FliJ, a flagellar protein taken here from Planctomycetota, poses a problem of charge. The site is a helical surface crowded with arginines and lysines, with isoleucines, leucines and a glutamate among them. A binder has to accommodate both the charged groups and the greasy patches between them.

Target sequence: MKEHRKRHQRICRIRDIEQNRLLALLGELAKIENTLLQLQSKQKQLITTRDKQLETSHAQSVTSQQNILVWLERTSETIQSLDNEIQLNDKQRRQAADRISKKQTRIKSLERLAERIQEMIKAEFENQQMLIADENAMKDYARN

Starting binder, a 63-residue minibinder: MSEETRATVRRALRRALREARREGGESTPDVIAQLATSLLDSGETDGASPEELLDFMDELADA

Backbone model:
């Protein structure tokens, strides 16, 4: 009984630590997903603006076309920089999701183990109560 | 668990327990639990179950 209680306590302690670490990973994932939404929205706006400028550029003066070309180059560099940031954050998102999935599986395994150990504790307690009842019955019989 | 893994776990546990005592004393069960979760996350235990790892670490702490 004492050995099973010690094992149960150890498994529950690990489950609690893993749960706290899972909460931290879920928070990390939420931050990454919010950052991705912000980056993707910004990139979409720039791409839309660039495509509209390209549609109208052929109708403008030579001086205006030179200014447009400088702006297009800067805008394309920003779009590429955003794409690089999006790719980096998406990699981090996938890594966090994988770690979350693995921790969820481990937590479930620990919970099942803790349940089995608790059942062993209950079974030993019930068996001890039966032995006490049998001993008391033997005492009553011996008096008679 | 391989003997090389057992030796690595032994050294890591002894170091963690010394550091805990010096720095204001997490309990031995807390140190074991923290180290076990870190080892399981790293994968350096060659797929040992949480139960196997904890049984070994308790054996070391009792010795």
């Amino acid at each position: 009984m004492k050995e099973h209680r010690k094992r149960h306590q150890r498994i529950c302690r690990i489950r609690d630590i893993e749960q706290n670490r899972l909460l931290a990973l879920l928070g990390e994932l939420a931050k990454i997903e919010n950052t991705l939404l912000q980056l993707q929205s910004k990139q979409k706006q720039l791409i839309t603006t660039r495509d509209k400028q390209l549609e109208t550029s052929h109708a403008q003066s030579v001086t205006s076309q030179q200014n447009i070309l400088v702006w297009l180059e800067r805008t394309s560099e920003t779009i590429q920089s955003l794409d690089n940031e999006i790719q980096l954050n998406d990699k981090q998102r996938r890594q966090a999701a994988d770690r979350i999935s693995k921790k969820q599986t481990r937590i479930k395994s620990l919970e099942r183990l803790a349940e089995r150990i608790q059942e062993m504790i209950k079974a030993e307690f019930e068996n001890q109560q039966m032995l006490i009842a049998d001993e008391n019955a033997m005492k009553d019989y011996a008096r008679n | 668990m391989s003997e090389e893994t057992r030796a690595t776990v032994r050294r890591a546990l002894r170091r963690a327990l010394r550091e805990a005592r010096r720095e204001g004393g997490e309990s031995t069960p807390d140190v074991i639990a923290q180290l076990a979760t870190s080892l399981l996350d790293s994968g350096e235990t060659d797929g040992a179950s949480p139960e196997e790892l904890l049984d070994f670490m308790d054996e070391l702490a009792d010795a």

All structures and binding changes here are computed, and none was measured in the lab. Each variant is made from the best design so far, called the template. Mutated residues always belong to the binder, and the partners they touch belong to the target.

## Variant 1: positions 30 and 41

Asp30→Pro + Asp41→Gln changes two acids in the binder's second helix. Asp30 forms a salt bridge with target Arg13, while Asp41 pairs with Arg21, Lys103 and Arg106, close to the like charge of Glu18. If these mutations are introduced, the predicted verdict is impairment. The variant has no reliable placement, perhaps because neither replacement can form a salt bridge.

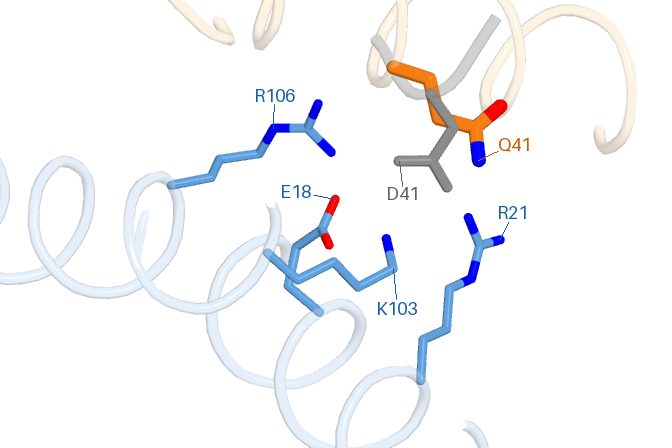
Asp41→Gln overlaid on the template's pose near Glu18, Arg21, Lys103 and Arg106, with the old side chain gray, the new one orange and target residues blue. Throughout, dashed lines are the polar contacts of just the one model drawn; the text counts only contacts that most of the models share.

## Variant 2: positions 40, 51 and 58

In Leu40→Ile + Glu51→Pro + Asp58→Val, the old leucine rests against target Arg106 and hydrogen-bonds to it through the backbone. In the third helix, Glu51 pairs with Arg7 and touches Leu113, and Asp58 pairs with Arg10. Following these mutations, the target is expected to be bound worse than by the template. The docking is uncertain, and either the lost charges or proline's disruption of the helix could be responsible.

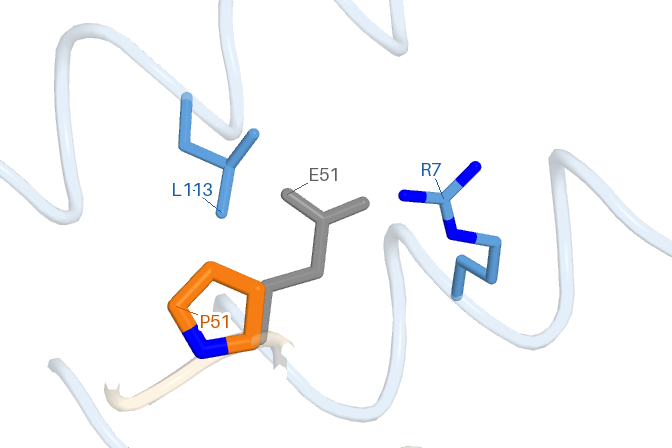
Glu51→Pro overlaid on the template's pose, beside target Arg7 and Leu113.

## Variant 3: positions 51 and 58

Glu51→Ala + Asp58→Arg replaces the partners of target Arg7 and Arg10. The thing to know about this pair is that it weakens the modelled interaction. No trustworthy complex emerges. Alanine offers no charge, and the new arginine would probably repel Arg10.

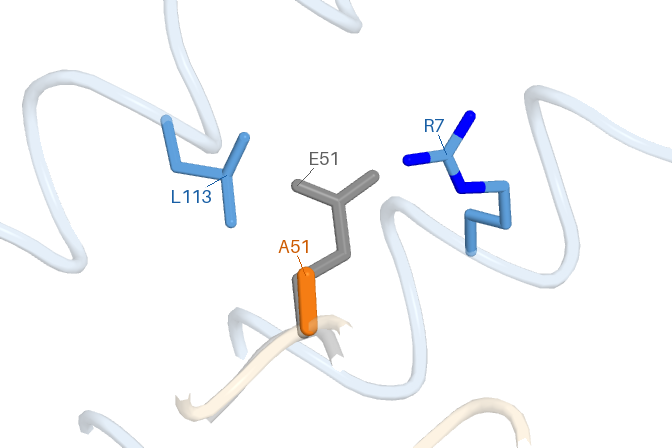
Glu51→Ala overlaid on the template's pose, beside target Arg7 and Leu113.

## Variant 4: positions 29 and 41

Pro29→Ala + Asp41→Gly changes a proline lying against target Arg13 and the acid facing the Arg21, Lys103 and Arg106 cluster. With these in place, the computed verdict is impairment. The binding mode is unresolved. Glycine leaves the cluster without its counter-charge and may also loosen the helix.

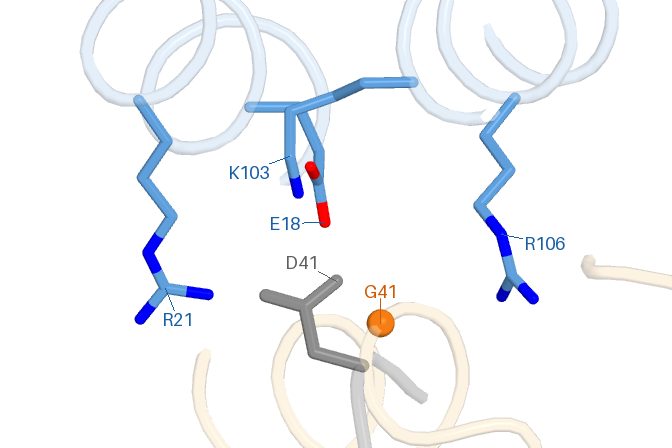
Asp41→Gly with target Glu18, Arg21, Lys103 and Arg106.

## Variant 5: positions 30 and 58

Asp30→Glu + Asp58→Gln alters the salt bridges to target Arg13 and Arg10. Afterward, predicted binding is worse than the template's, and the position is doubtful. Glutamate keeps the charge but lengthens the reach, whereas glutamine is neutral, so either geometry or charge could be at fault.

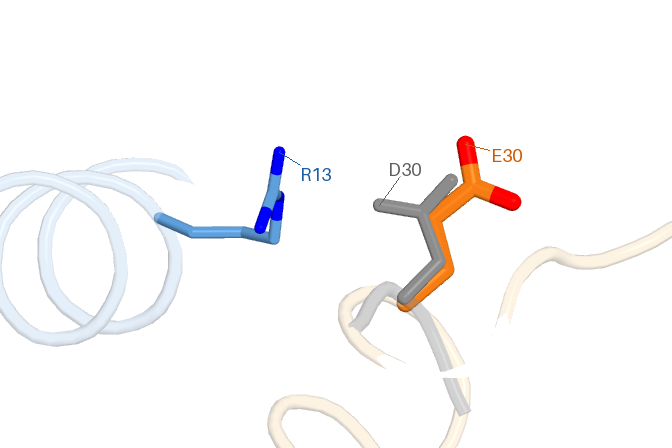
Asp30→Glu overlaid on the template's pose, beside target Arg13.

## Variant 6: positions 30 and 58

Asp30→Ser + Asp58→Thr puts hydroxyls in place of those same partners of Arg13 and Arg10. This weakens the predicted interaction, leaving no dependable pose. A hydroxyl can hydrogen-bond to arginine but is probably a poor substitute for a carboxylate.

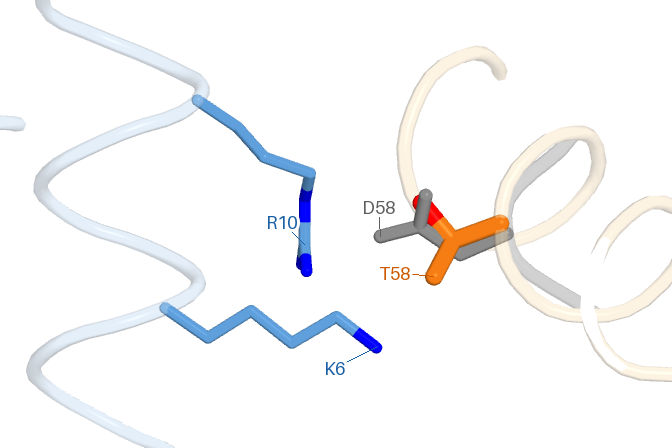
Asp58→Thr overlaid on the template's pose, near target Lys6 and Arg10.

## Variant 7: positions 29 and 41

Pro29→Lys + Asp41→Ser replaces the proline against target Arg13 and the acid at the basic cluster. If both go in, binding is expected to suffer. The model cannot place the binder with confidence, plausibly because both mutations make it more positive against a positive surface.

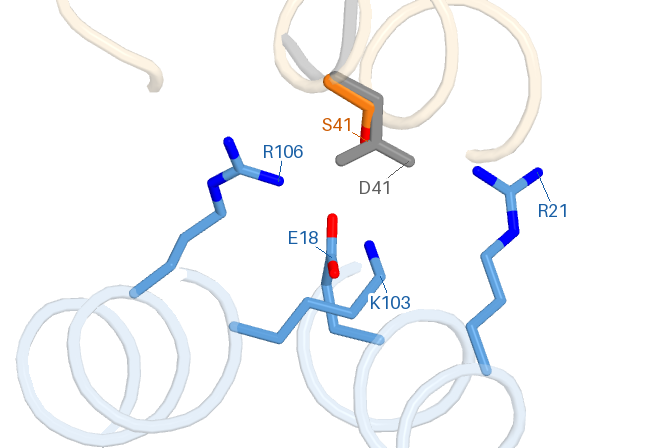
Asp41→Ser overlaid on the template's pose, near target Glu18, Arg21, Lys103 and Arg106.

## Variant 8: positions 29 and 34

Pro29→Lys + Gln34→Asp changes that proline again, along with a glutamine that touches target Ile17 and hydrogen-bonds to Arg21. Following this, the target is predicted to be held less well, with no settled pose. Lysine may repel Arg13, and aspartate may make a poor neighbor for Ile17.

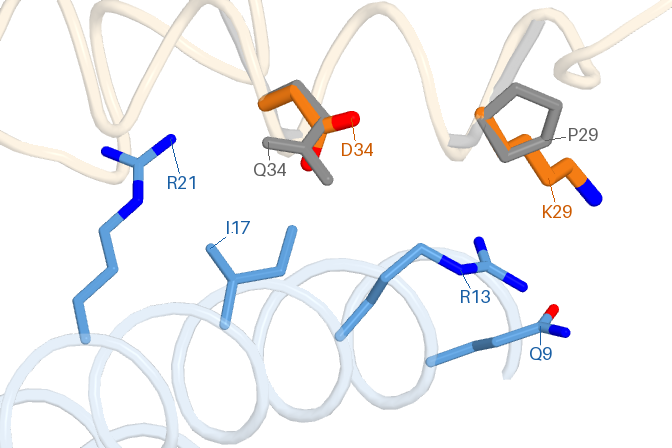
Pro29→Lys + Gln34→Asp overlaid on the template's pose, near target Gln9, Arg13, Ile17 and Arg21.

## Variant 9: positions 38 and 45

Ser38→Asp + Thr45→Ser changes a serine that only grazes target Arg21 and a loop residue with no lasting contact. The pair strengthens the modelled interaction and becomes the template.

Asp38 forms a salt bridge with Arg21, while Ser45 stays clear of the target. Binder Gln34 and Thr37 give up their hydrogen bonds to Arg21, Thr37 now leans against it, and Asp55 gains a salt bridge with target Arg7. Giving Arg21 another charged partner is the likeliest explanation, though Asp38 is not tested alone.

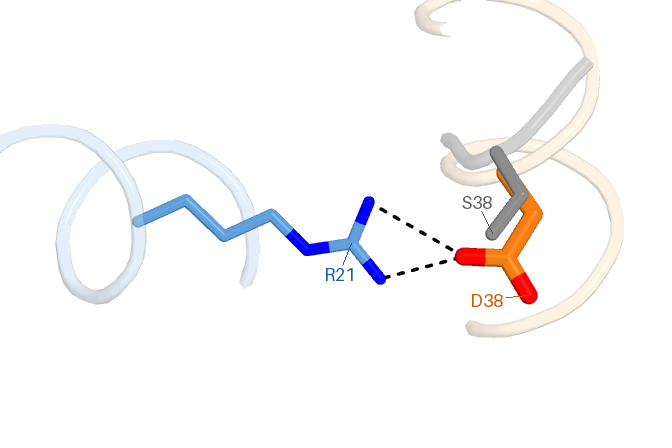
Ser38→Asp beside target Arg21.

## Variant 10: positions 37 and 40

Thr37→Val + Leu40→Met changes a threonine touching target Ile17, Glu18 and Arg21, and a leucine whose backbone hydrogen-bonds to Arg106. If these are introduced, the predicted verdict is a large improvement, and both are carried forward.

Val37 keeps the threonine's neighbors and also reaches Ile14. Met40 keeps the backbone bond and lies along Arg106. Elsewhere, binder Gln34 settles against Ile17, Asp55 loses its bridge to Arg7, and Asp58 stays paired with Arg10 but packs less closely. Swapping a hydroxyl for a methyl probably suits the isoleucine patch, and flexible methionine may follow arginine's hydrocarbon stem well. Their shares cannot be separated.

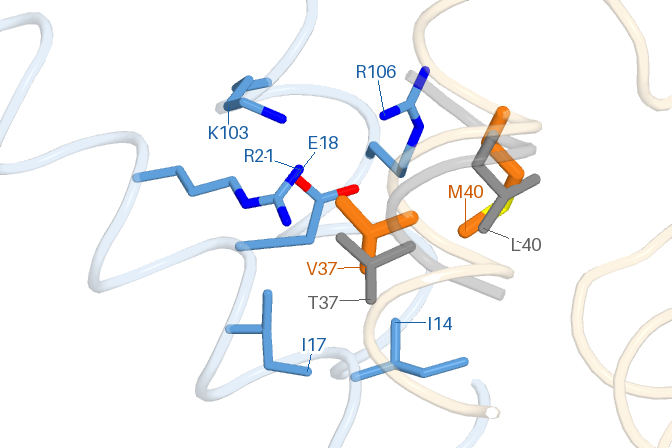
Thr37→Val + Leu40→Met among target Ile14, Ile17, Glu18, Arg21, Lys103 and Arg106.

## Variant 11: positions 30 and 58

Asp30→Ser + Asp58→Glu revisits the salt bridges to target Arg13 and Arg10. Following it, computed binding is far worse than the template's, and the pose is unreliable. Keeping a negative charge at 58 is not enough, which suggests that Asp30, the short reach of Asp58, or both matter.

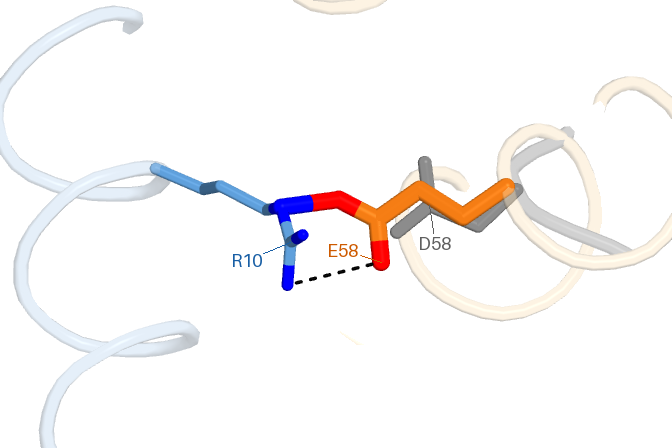
Asp58→Glu beside target Arg10.

## Variant 12: positions 41 and 51

Asp41→Asn + Glu51→Asn replaces the acid at the basic cluster and the glutamate that pairs with target Arg7 while touching Ile11 and Leu113. This greatly weakens the predicted interaction, and no convincing complex forms. Asparagine closely mimics aspartate's shape, so lost charge is a likely cause, although position 51 also loses length.

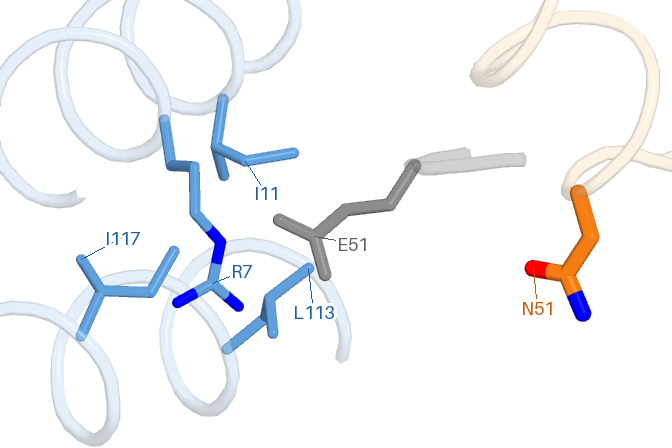
Glu51→Asn overlaid on the template's pose, near target Arg7, Ile11, Leu113 and Ile117.

## Variant 13: positions 33 and 38

Ala33→Thr + Asp38→Val changes a small residue against target Arg13 and an acid paired with Arg21. With both introduced, the expected verdict is severe impairment. The docking is unclear. Valine cannot form the salt bridge, and branched threonine may crowd Arg13.

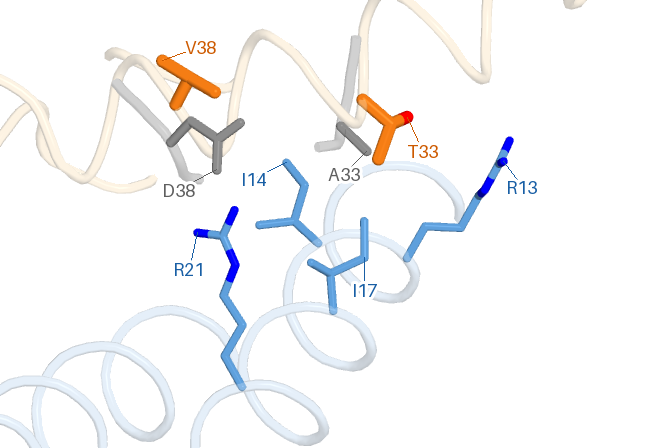
Ala33→Thr + Asp38→Val near target Arg13, Ile14, Ile17 and Arg21.

## Variant 14: positions 37 and 51

Val37→Pro + Glu51→Arg replaces the valine on the target's isoleucine patch and the partner of Arg7. Afterward, the target is predicted to be bound far worse, with no credible placement. Proline probably distorts the second helix, while arginine turns attraction into repulsion.

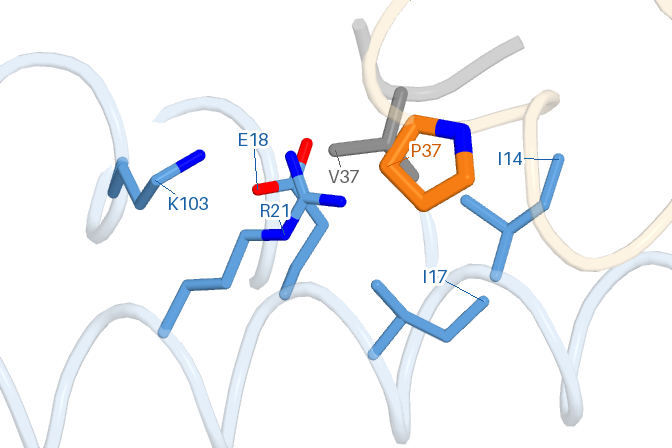
Val37→Pro overlaid on the template's pose, near target Ile14, Ile17, Glu18, Arg21 and Lys103.

## Variant 15: positions 29 and 41

Pro29→Val + Asp41→Asn changes a proline that now only brushes target Arg13, plus the acid at the basic cluster. The modelled interaction weakens sharply and the pose is in doubt. Since Pro29 makes so little contact, suspicion falls on the lost charge, though the proline could also shape the helix.

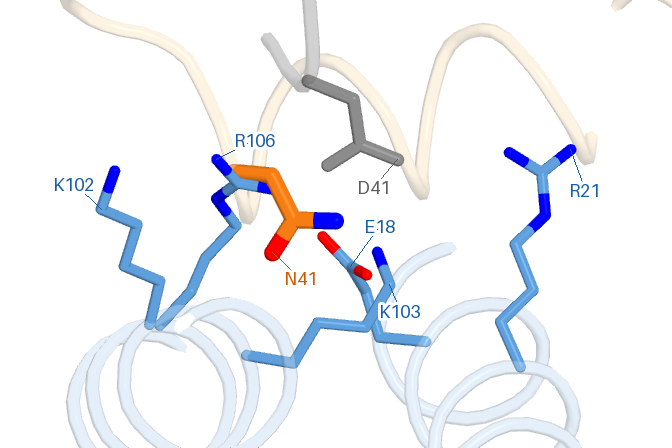
Asp41→Asn overlaid on the template's pose, near target Glu18, Arg21, Lys102, Lys103 and Arg106.

## Variant 16: positions 33, 36 and 51

Ala33→Gln + Ala36→Gln + Glu51→Met changes an alanine against target Arg13, another just skimming Ile14, and the glutamate by Arg7, Ile11 and Leu113. If these go in, the computed verdict is heavy impairment, without a dependable arrangement. The glutamines may be too bulky, and methionine cannot pair with Arg7.

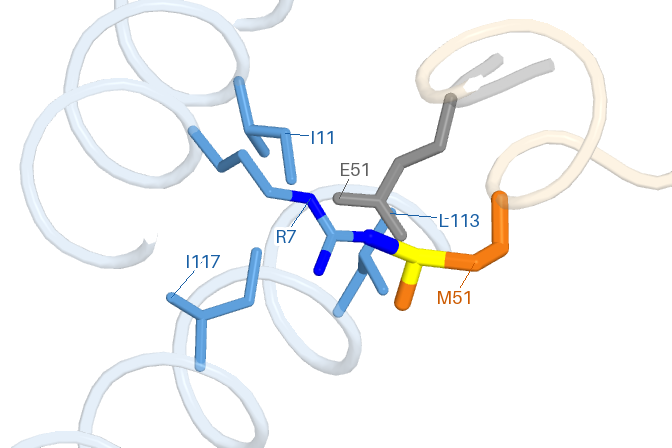
Glu51→Met with target Arg7, Ile11, Leu113 and Ile117.

## Variant 17: positions 26, 34 and 50

Glu26→Arg + Gln34→Asn + Pro50→Val changes a loop residue with no steady partner, a glutamine against target Ile17 and a proline against Leu110. Following these, the target is expected to be bound better than by the template, and all are kept.

Arg26 stays off the target, Asn34 trades Ile17 for a hydrogen bond to Arg21, and Val50 sits against Ile14 instead of Leu110. The new bond or the extra cover for Ile14 could explain the gain, but neither is isolated.

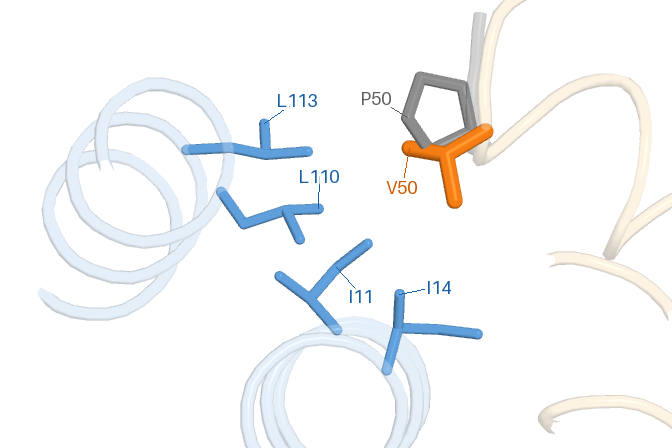
Pro50→Val among target Ile11, Ile14, Leu110 and Leu113.

## What this target wants

Variant 17 is the best design overall, with a confidently modelled interface and far better predicted binding than the start. It carries Glu26→Arg + Gln34→Asn + Thr37→Val + Ser38→Asp + Leu40→Met + Thr45→Ser + Pro50→Val.

Final binder: MSEETRATVRRALRRALREARREGGRSTPDVIANLAVDLMDSGESDGASVEELLDFMDELADA

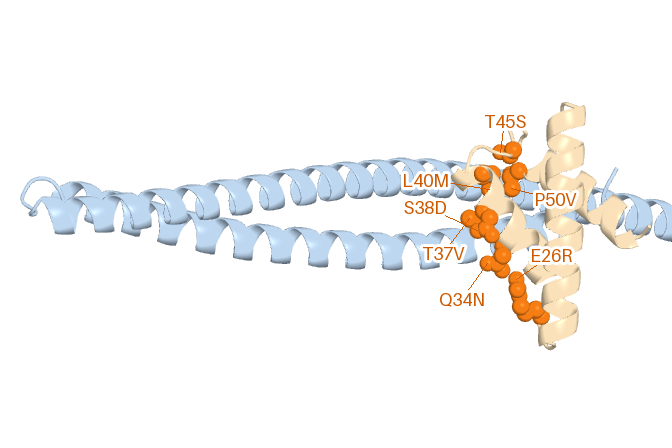
The final complex, with the target pale blue, the binder pale orange and side chains that differ from the start as orange spheres.

The predictions favor binder acids facing the target's basic residues: Asp30 at Arg13, Asp38 at Arg21, Asp41 at Arg21, Lys103 and Arg106 despite nearby Glu18, Glu51 at Arg7, and Asp55 and Asp58 at Arg10. Between them, they favor nonpolar side chains, with binder Val37, Val50 and Leu54 around target Ile14, and Met40 along Arg106. Position 33 appears to suit a small residue, and 34 a neutral amide.

They disfavor neutralizing or reversing the interface acids, enlarging Ala33, and putting new prolines into the binding helices. Every variant combines mutations, so the overall pattern is firmer than the case for any single position.